# Fitting an antibody to a Corynebacterium YbjN domain

How does an antibody grip a surface where greasy and polar groups sit side by side? On this YbjN domain-containing protein from Corynebacterium, the site mixes leucines and aromatic rings with glutamines, charged side chains and exposed backbone. A binder has to cover the former without stranding the latter's hydrogen-bonding groups.

The target sequence: MRAINLARVATAFKNIGVETELDSNQLNIIQLRVPIAASVESGQLLVLAADWDLELDNTPELQRDLFFRINDFHRKYTRIKIAMDTENEHAVLSFFDVISCHPGLSDSLLELTLQSSLGGLIHAAYELSSQIPGADVSPAPTTEWGGV

The starting antibody Fv: VH: EVQLVESGPALVKPTQTLTLTCSFSGFSESLDRMWASWIRQPPGKALEWLALINLSEGSNYITYSSSLKTRLTISKDTSKSQVVLTMTNMDPVDTATYYCARNILDDEYFFFYIDLWGRGTLVTVSS VL: QPVLTQPPSASGTPGQRVTISCSGSSSNFGLYDVSWYQQVPGTAPKLLIYGNNFRPSGVPDRFSGSKSATSASLAISGLQSEDEADYYCAATDIAEYYKTVFGGGTKLTVL

Predicted starting complex, target first:
């Protein structure tokens, strides 16, 4: 088993057809409207994360509603973590997938892990946004489905 | 045992509205990661996906085929264990076997796929 | 609508390995997960492969799937006469609210 590093992650994204840009110590996925970034923490953790600004005022009423919806999501799905930032002017949801990779991953398992992580993060953003009035933001790719 | 049964008219006249019902039974677990879809197949031709709706309570995830969306409406009544498809302005080219199917959203990998198909119901559009 | 292209037919003899291709027209094909369905004439389809290469319980291990950035494949090893059927790939775009498209189908003949 080979240890995970950012270069291996970049190659795996390329092999599955996901375009990325390197920015300091993370890979930004540029093919999606959801602002997802991938990083490797401490050589052992693969982290994919997104911050989704709902562009709604961060009122106590909205925060309470979001806490219930996040809890309901976690009850239904065990992998993706969702957290709310309570100090921003706008409501911001942070989505995380944290994967322990010790002692390493095969190339095929790394590719599966990245594809499924993207799927989970996109689904989480879509499910939450569809339930929140005024936050109807599509996570769709920047290129239309089937558009060349 | 999980089952999906399509019901509806076998014959429809051009311009009429088709209404199909999918009755599902034998589900022993939460509907939270389950969806229903409709797929059709003209005689001797390929499968064509039509519409999708989630089966969980309290929310509606609905998606339609882009080419047919103006003619399609999908709804659910989970208390009756039913999903209903309505297709307006039927034409002889819409003659097909119509399938109800169950989709699963995998919790661990978030793959989305059809794990169970109904038998299908043949709908003939006369003229 | 996106297009998934399959060869219209394939053939093999018993015991042989046969591969059926499925290629997407979209540059975003890498974001899709692919499933495969077997349809014996006169019957409803049944699931063979999901998530590109996962085999559900009850499907023989001689069926396998693979996917690259631009295409997917279904492989059937140890070909048997009962494998004569139509085979469909399907791609699901999770970012487009699970829009699904089927390939045109491949008629497999066992000689």

All structures and binding effects described here come from computer prediction, not from experiment. Numbering runs sequentially along each chain, and antibody residues are marked VH or VL. Each step is compared with the baseline, the best design up to that point.

## VH Asp107→Leu and VL Ile94→Thr

What happens when a polar and a greasy position trade character? VH Asp107, in CDR-H3, hydrogen-bonds to target Thr78, including its backbone, while VL Ile94, in CDR-L3, rests on target Gly119.

Predicted affinity falls sharply. VH Leu107 leans on target Tyr77 but cannot make those bonds, and VL Thr94 only grazes target Ile122. Either loss could be responsible.

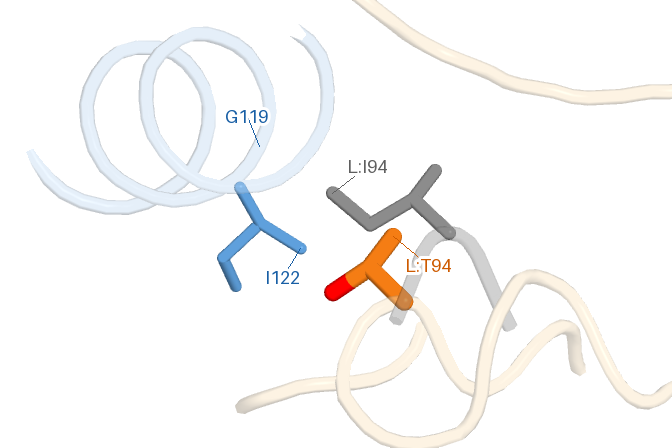
VL Ile94→Thr near target Gly119 and Ile122, with the old side chain gray, the new one orange and target residues blue. The close-ups each come from a single predicted structure, whose polar contacts are dashed; the description keeps to bonds found in a majority of the models.

## VH Arg33→Gly and VL Tyr97→Gly

Can the antibody spare two large side chains? VH Arg33, in CDR-H1, bonds to the backbone of target Lys76 and lies against target Tyr77. VL Tyr97, in CDR-L3, covers target Tyr126.

The modelled interface holds about level, and the baseline stays. Both glycines barely reach the target tyrosines, so the original contacts appear dispensable, unless the two effects cancel.

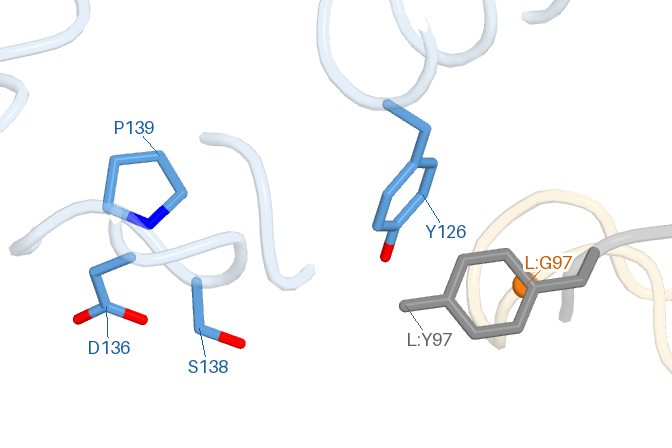
VL Tyr97→Gly beside target Tyr126, Ser138 and Pro139.

## VH Phe110→Asp and VL Gly30→Asp

How does the site respond to two added carboxylates? VH Phe110, in CDR-H3, nestles among target Tyr77, Arg79, Ile80, Gly119, Gly120 and His123. VL Gly30, in CDR-L1, skims target Ile16, Gly17 and Gln115.

The modelled interface deteriorates severely, and the antibody cannot be placed with confidence. Burying a charge where the ring sat is a plausible cause, though VL Asp30 may contribute.

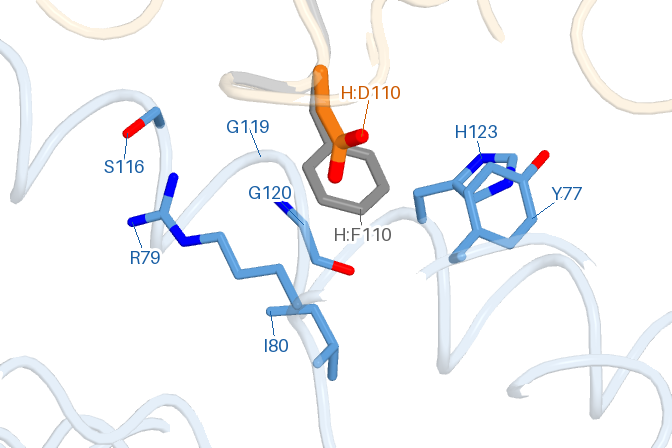
VH Phe110→Asp, laid onto the earlier pose, among target Tyr77, Ile80, Gly119, Gly120 and His123.

## VH Phe111→Ser

What does the neighboring ring contribute? VH Phe111 sits against target Leu112.

Predicted affinity hardly moves, so the baseline is retained. The serine makes no lasting contact, which suggests the ring adds little. VH Tyr109 and VL Phe54 also meet that target leucine and may cover it adequately.

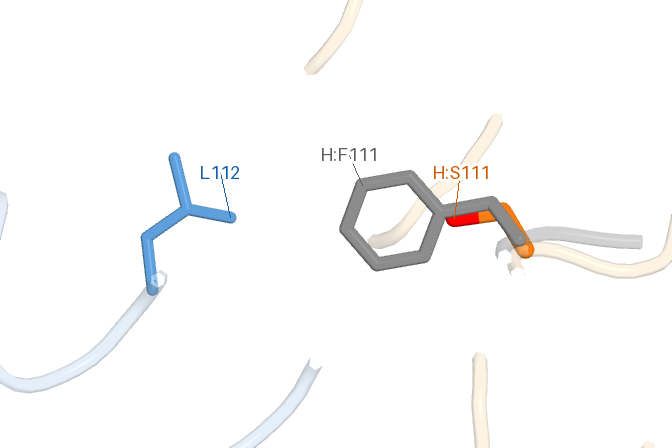
VH Phe111→Ser next to target Leu112.

## VL Glu96→Arg and VL Tyr97→Gly

What about reversing a charge in CDR-L3 while removing the adjacent ring? VL Glu96 only brushes target Ala140 and Pro141, and VL Tyr97 lies on target Tyr126.

The modelled interface improves, and this pair becomes the baseline. VL Arg96 stretches along target Ala140 and Pro141 and hydrogen-bonds to the proline's backbone, while VL Gly97 largely lets go of the target tyrosine. A long, positive donor probably suits a loop that also carries target Glu144. The glycine may help the CDR adjust, and neither replacement is tested alone.

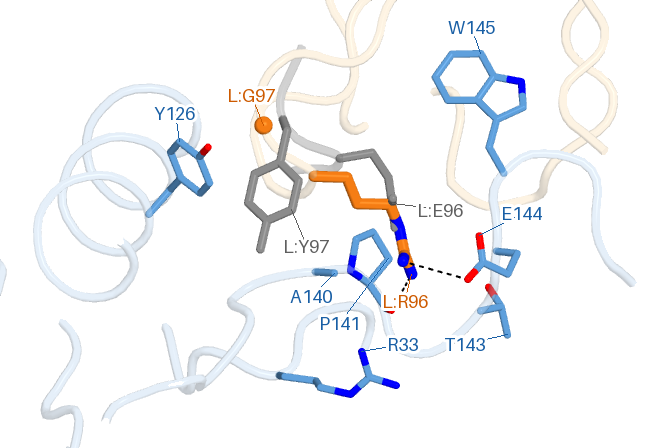
VL Glu96→Arg and Tyr97→Gly with target Tyr126, Ala140, Pro141 and Glu144.

## VH Arg33→Asn and VH Tyr109→Val

Will shorter side chains serve here? VH Arg33 engages target Lys76 and Tyr77, and VH Tyr109, in CDR-H3, spans target Leu112 and Ser116.

Predicted affinity drops steeply. Both newcomers barely touch the target, and the salt bridge from VH Asp32 to target Arg75 disappears. Since removing VH Arg33 was tolerated in an earlier pair, the valine's short reach is the likelier cause.

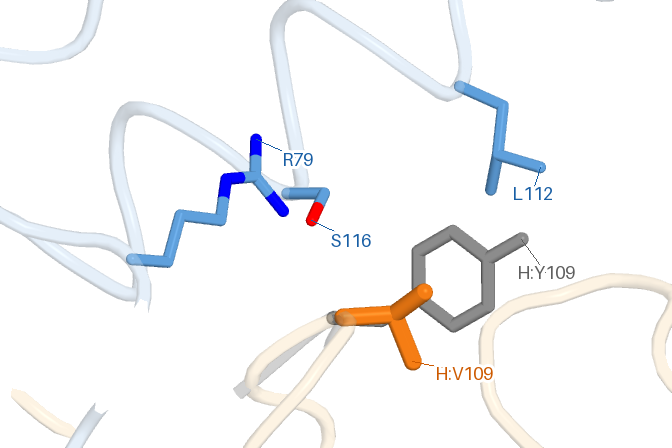
VH Tyr109→Val near target Arg79, Leu112 and Ser116.

## VL Leu31→Tyr and VL Tyr98→Trp

What does extra aromatic bulk do? VL Leu31, in CDR-L1, fits against target Val18, Gln31 and Leu32. VL Tyr98, in CDR-L3, hydrogen-bonds to target His123 and touches both it and Tyr126.

The modelled interface deteriorates. VL Tyr31 reaches further, to target Ile29 and Leu118, and bonds to Gln31. VL Trp98 stays on target His123 but loses the hydrogen bond and the Tyr126 contact, which may outweigh those gains.

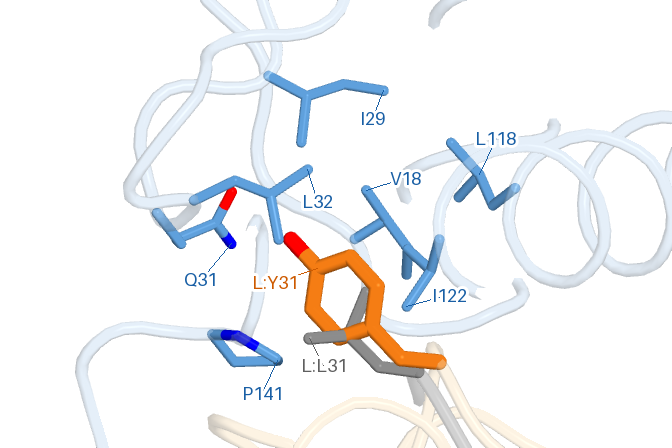
VL Leu31→Tyr among target Val18, Ile29, Gln31, Leu32 and Leu118.

## VH Gly58→Leu

Does it matter if CDR-H2 gains a greasy side chain? VH Gly58 has no consistent contact with the target.

Predicted affinity is essentially unchanged, and the replacement is left behind. The leucine finds no steady partner either, so it presumably buries little.

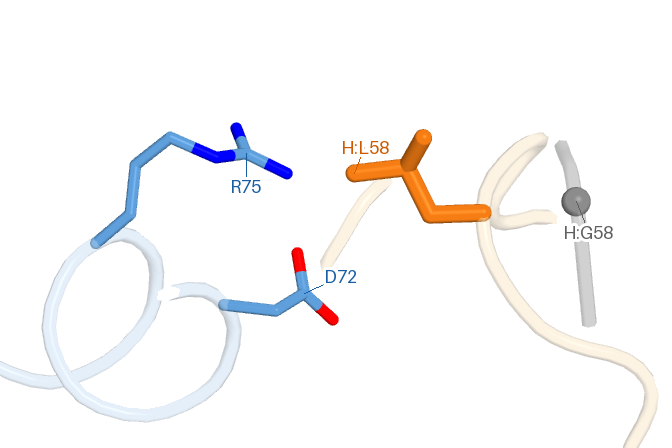
VH Gly58→Leu with target Asp72 and Arg75.

## VH Leu105→Trp and VH Phe110→Tyr

How do larger residues fare in CDR-H3? VH Leu105 touches target Tyr77 and His123, both of which also border the pocket holding VH Phe110.

The modelled interface deteriorates badly. VH Trp105 keeps the leucine's partners, but VH Tyr110 loses contact with both. The bulkier indole may crowd its neighbor, or the added hydroxyl may be hard to bury.

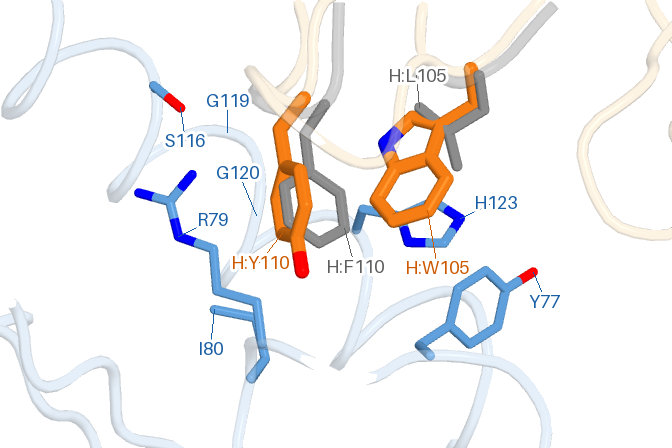
VH Leu105→Trp and Phe110→Tyr around target Tyr77, Ile80, Gly119, Gly120 and His123.

## VH Ser59→Thr

Can one methyl group make a difference? VH Ser59, in CDR-H2, makes no regular contact with the target.

Predicted affinity rises, and the threonine joins the baseline. It only grazes target Arg69, while nearby VH Tyr61 shifts from target Gln131 to Tyr126. The branched side chain may steady the loop, but the contacts offer no firm explanation.

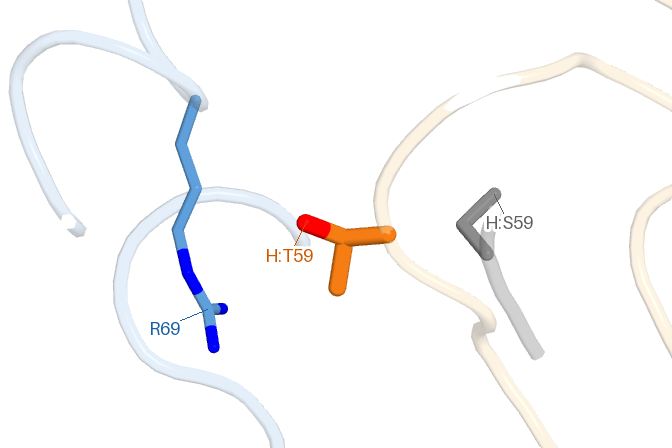
VH Ser59→Thr near target Arg69.

## VL Phe54→Ser

What if CDR-L2 gives up a ring? VL Phe54 presses on target Leu112.

This time predicted affinity falls. The serine loses touch with the target, probably leaving part of the leucine uncovered. VH Phe111 met the same residue yet could be spared, so a shared partner does not imply equal value.

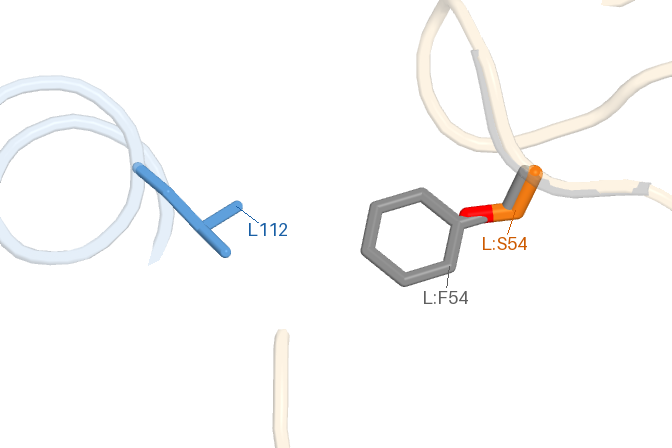
VL Phe54→Ser beside target Leu112.

## VH Phe110→Asn

Can a neutral amide stand in for a phenyl ring? VH Phe110 lies over target Gly119 and Gly120, flanked by Tyr77, Arg79, Ile80 and His123.

The modelled interface deteriorates sharply. Of those partners, the asparagine keeps only target Gly120. This lone replacement isolates the ring's importance. Glycines likely leave a hollow in the helix surface that a flat, nonpolar group fills well, which also fits the aspartate and tyrosine results.

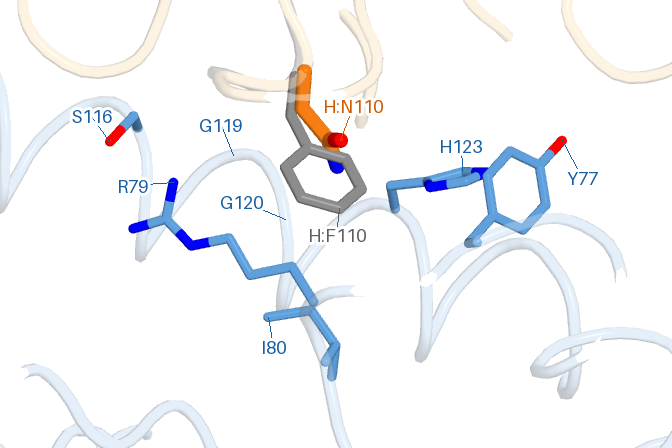
VH Phe110→Asn among target Tyr77, Arg79, Ile80, Gly119, Gly120 and His123.

## VH Asp107→Phe

What happens when a light contact is replaced by a ring? In the current baseline, VH Asp107 merely brushes target Tyr77 and Thr78.

Predicted affinity declines. The phenylalanine settles against target Lys76 and Tyr77, but VH Arg33 loses its hold on both, and the VH Asp32 salt bridge breaks. Together with the earlier leucine, this suggests that hydrophobic bulk disturbs this polar edge.

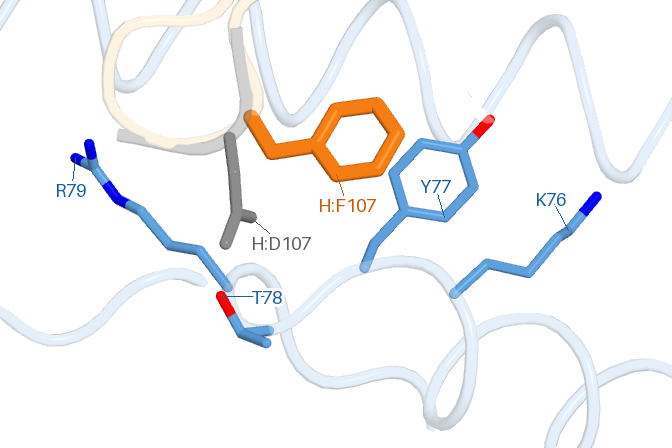
VH Asp107→Phe beside target Lys76, Tyr77 and Thr78.

## VH Ser56→Ala and VL Asp33→Thr

How much do two faint polar contacts count? VH Ser56, in CDR-H2, just reaches target Lys76, and VL Asp33, in CDR-L1, just reaches target Gln115.

The modelled interface deteriorates. VL Thr33 sits closer against the glutamine, VH Ala56 has no stable contact, and VH Tyr61 slips off target Tyr126. The contacts do not reveal which replacement is at fault.

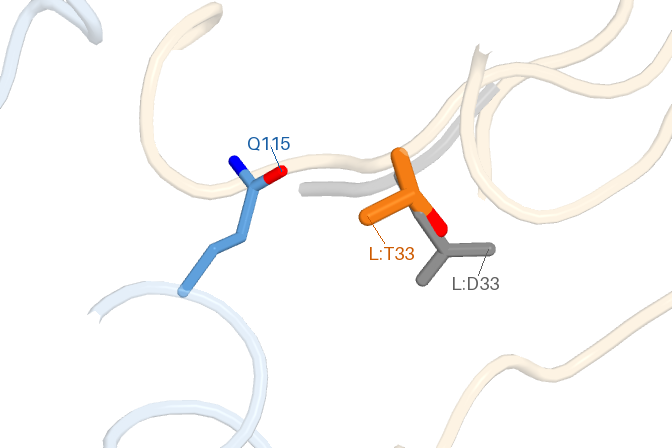
VL Asp33→Thr next to target Gln115.

## VL Tyr32→Val

Does a tryptophan need an aromatic partner? VL Tyr32, in CDR-L1, now rests on target Trp145.

Predicted affinity stays about where it was, as does the baseline. The valine still meets the tryptophan, and VL Asn28 joins in, so a smaller nonpolar side chain seems sufficient.

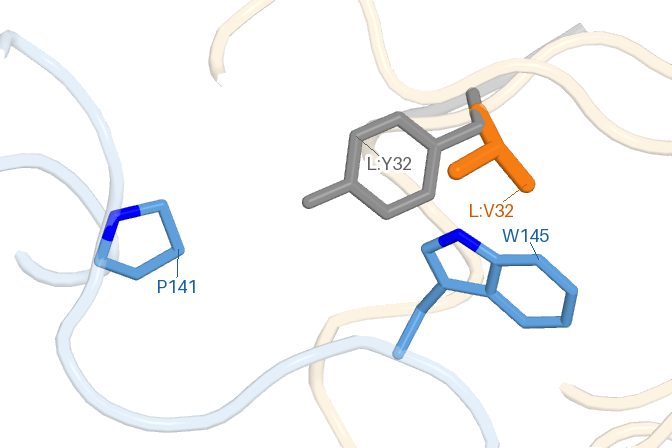
VL Tyr32→Val with target Pro141 and Trp145.

## VL Leu31→Ile and VL Gly97→Lys

What follows from moving a branch point and giving a glycine a long side chain? VL Leu31 contacts target Val18, Gln31 and Leu32, while VL Gly97 scarcely touches target Tyr126.

Predicted affinity falls a long way. VL Ile31 makes only glancing contacts. VL Lys97 lies on target Tyr126, and VH Tyr61 loses its packing and backbone bond with target Glu127. Poor fit of the isoleucine, crowding by the lysine, or both could explain this.

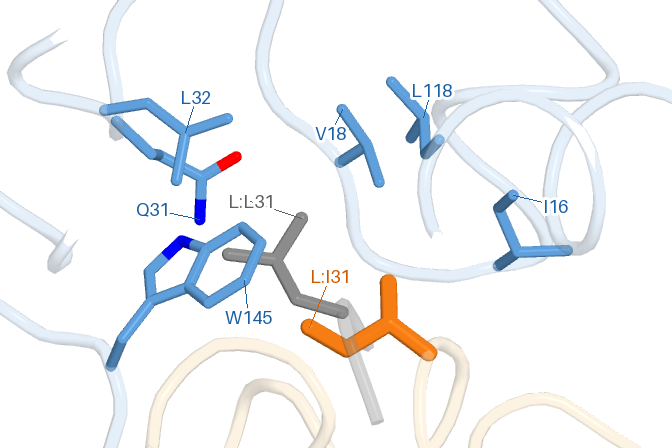
VL Leu31→Ile near target Ile16, Val18, Gln31 and Leu32.

## The resulting antibody and what the target wants

The best design carries VL Glu96→Arg, VL Tyr97→Gly and VH Ser59→Thr. Its predicted affinity is far above that of the start, and its interface is modelled with confidence.

Its sequence: VH: EVQLVESGPALVKPTQTLTLTCSFSGFSESLDRMWASWIRQPPGKALEWLALINLSEGTNYITYSSSLKTRLTISKDTSKSQVVLTMTNMDPVDTATYYCARNILDDEYFFFYIDLWGRGTLVTVSS VL: QPVLTQPPSASGTPGQRVTISCSGSSSNFGLYDVSWYQQVPGTAPKLLIYGNNFRPSGVPDRFSGSKSATSASLAISGLQSEDEADYYCAATDIARGYKTVFGGGTKLTVL

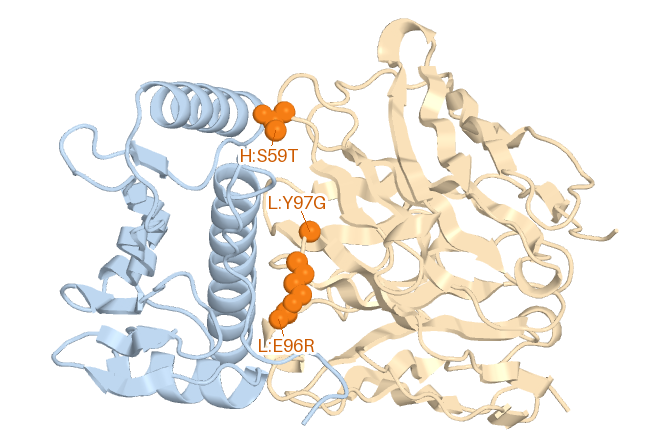
The final complex, with the target pale blue, the antibody pale orange and the side chains that differ from the start as orange spheres.

Above all, the predictions favor a plain phenyl ring at VH 110, over target Gly119 and Gly120, with VH Leu105 alongside. Target Leu112 appears to want aromatic cover from VL Phe54 and probably VH Tyr109. VL Leu31 seems well shaped for target Val18 and Leu32, and VL Tyr98 supplies both a ring and a hydrogen bond to target His123, though both positions were changed only in pairs.

At the edges, the predictions favor VL Arg96, which in the final model bonds to the backbone of target Pro141 and forms a salt bridge with Glu144, together with glycine at VL 97. They also favor threonine at VH 59 and a small polar residue at VH 107. Several losing variants break the bridge from VH Asp32 to target Arg75 or the contact between VH Tyr61 and target Glu127, so both look worth preserving.

VH 58, VH 111 and VL 32 tolerate the replacements tried. The things to avoid, by these predictions, are polar groups at VH 110, greasy bulk at VH 107, a small polar residue at VL 54, and new contacts that come at the expense of a neighbor's.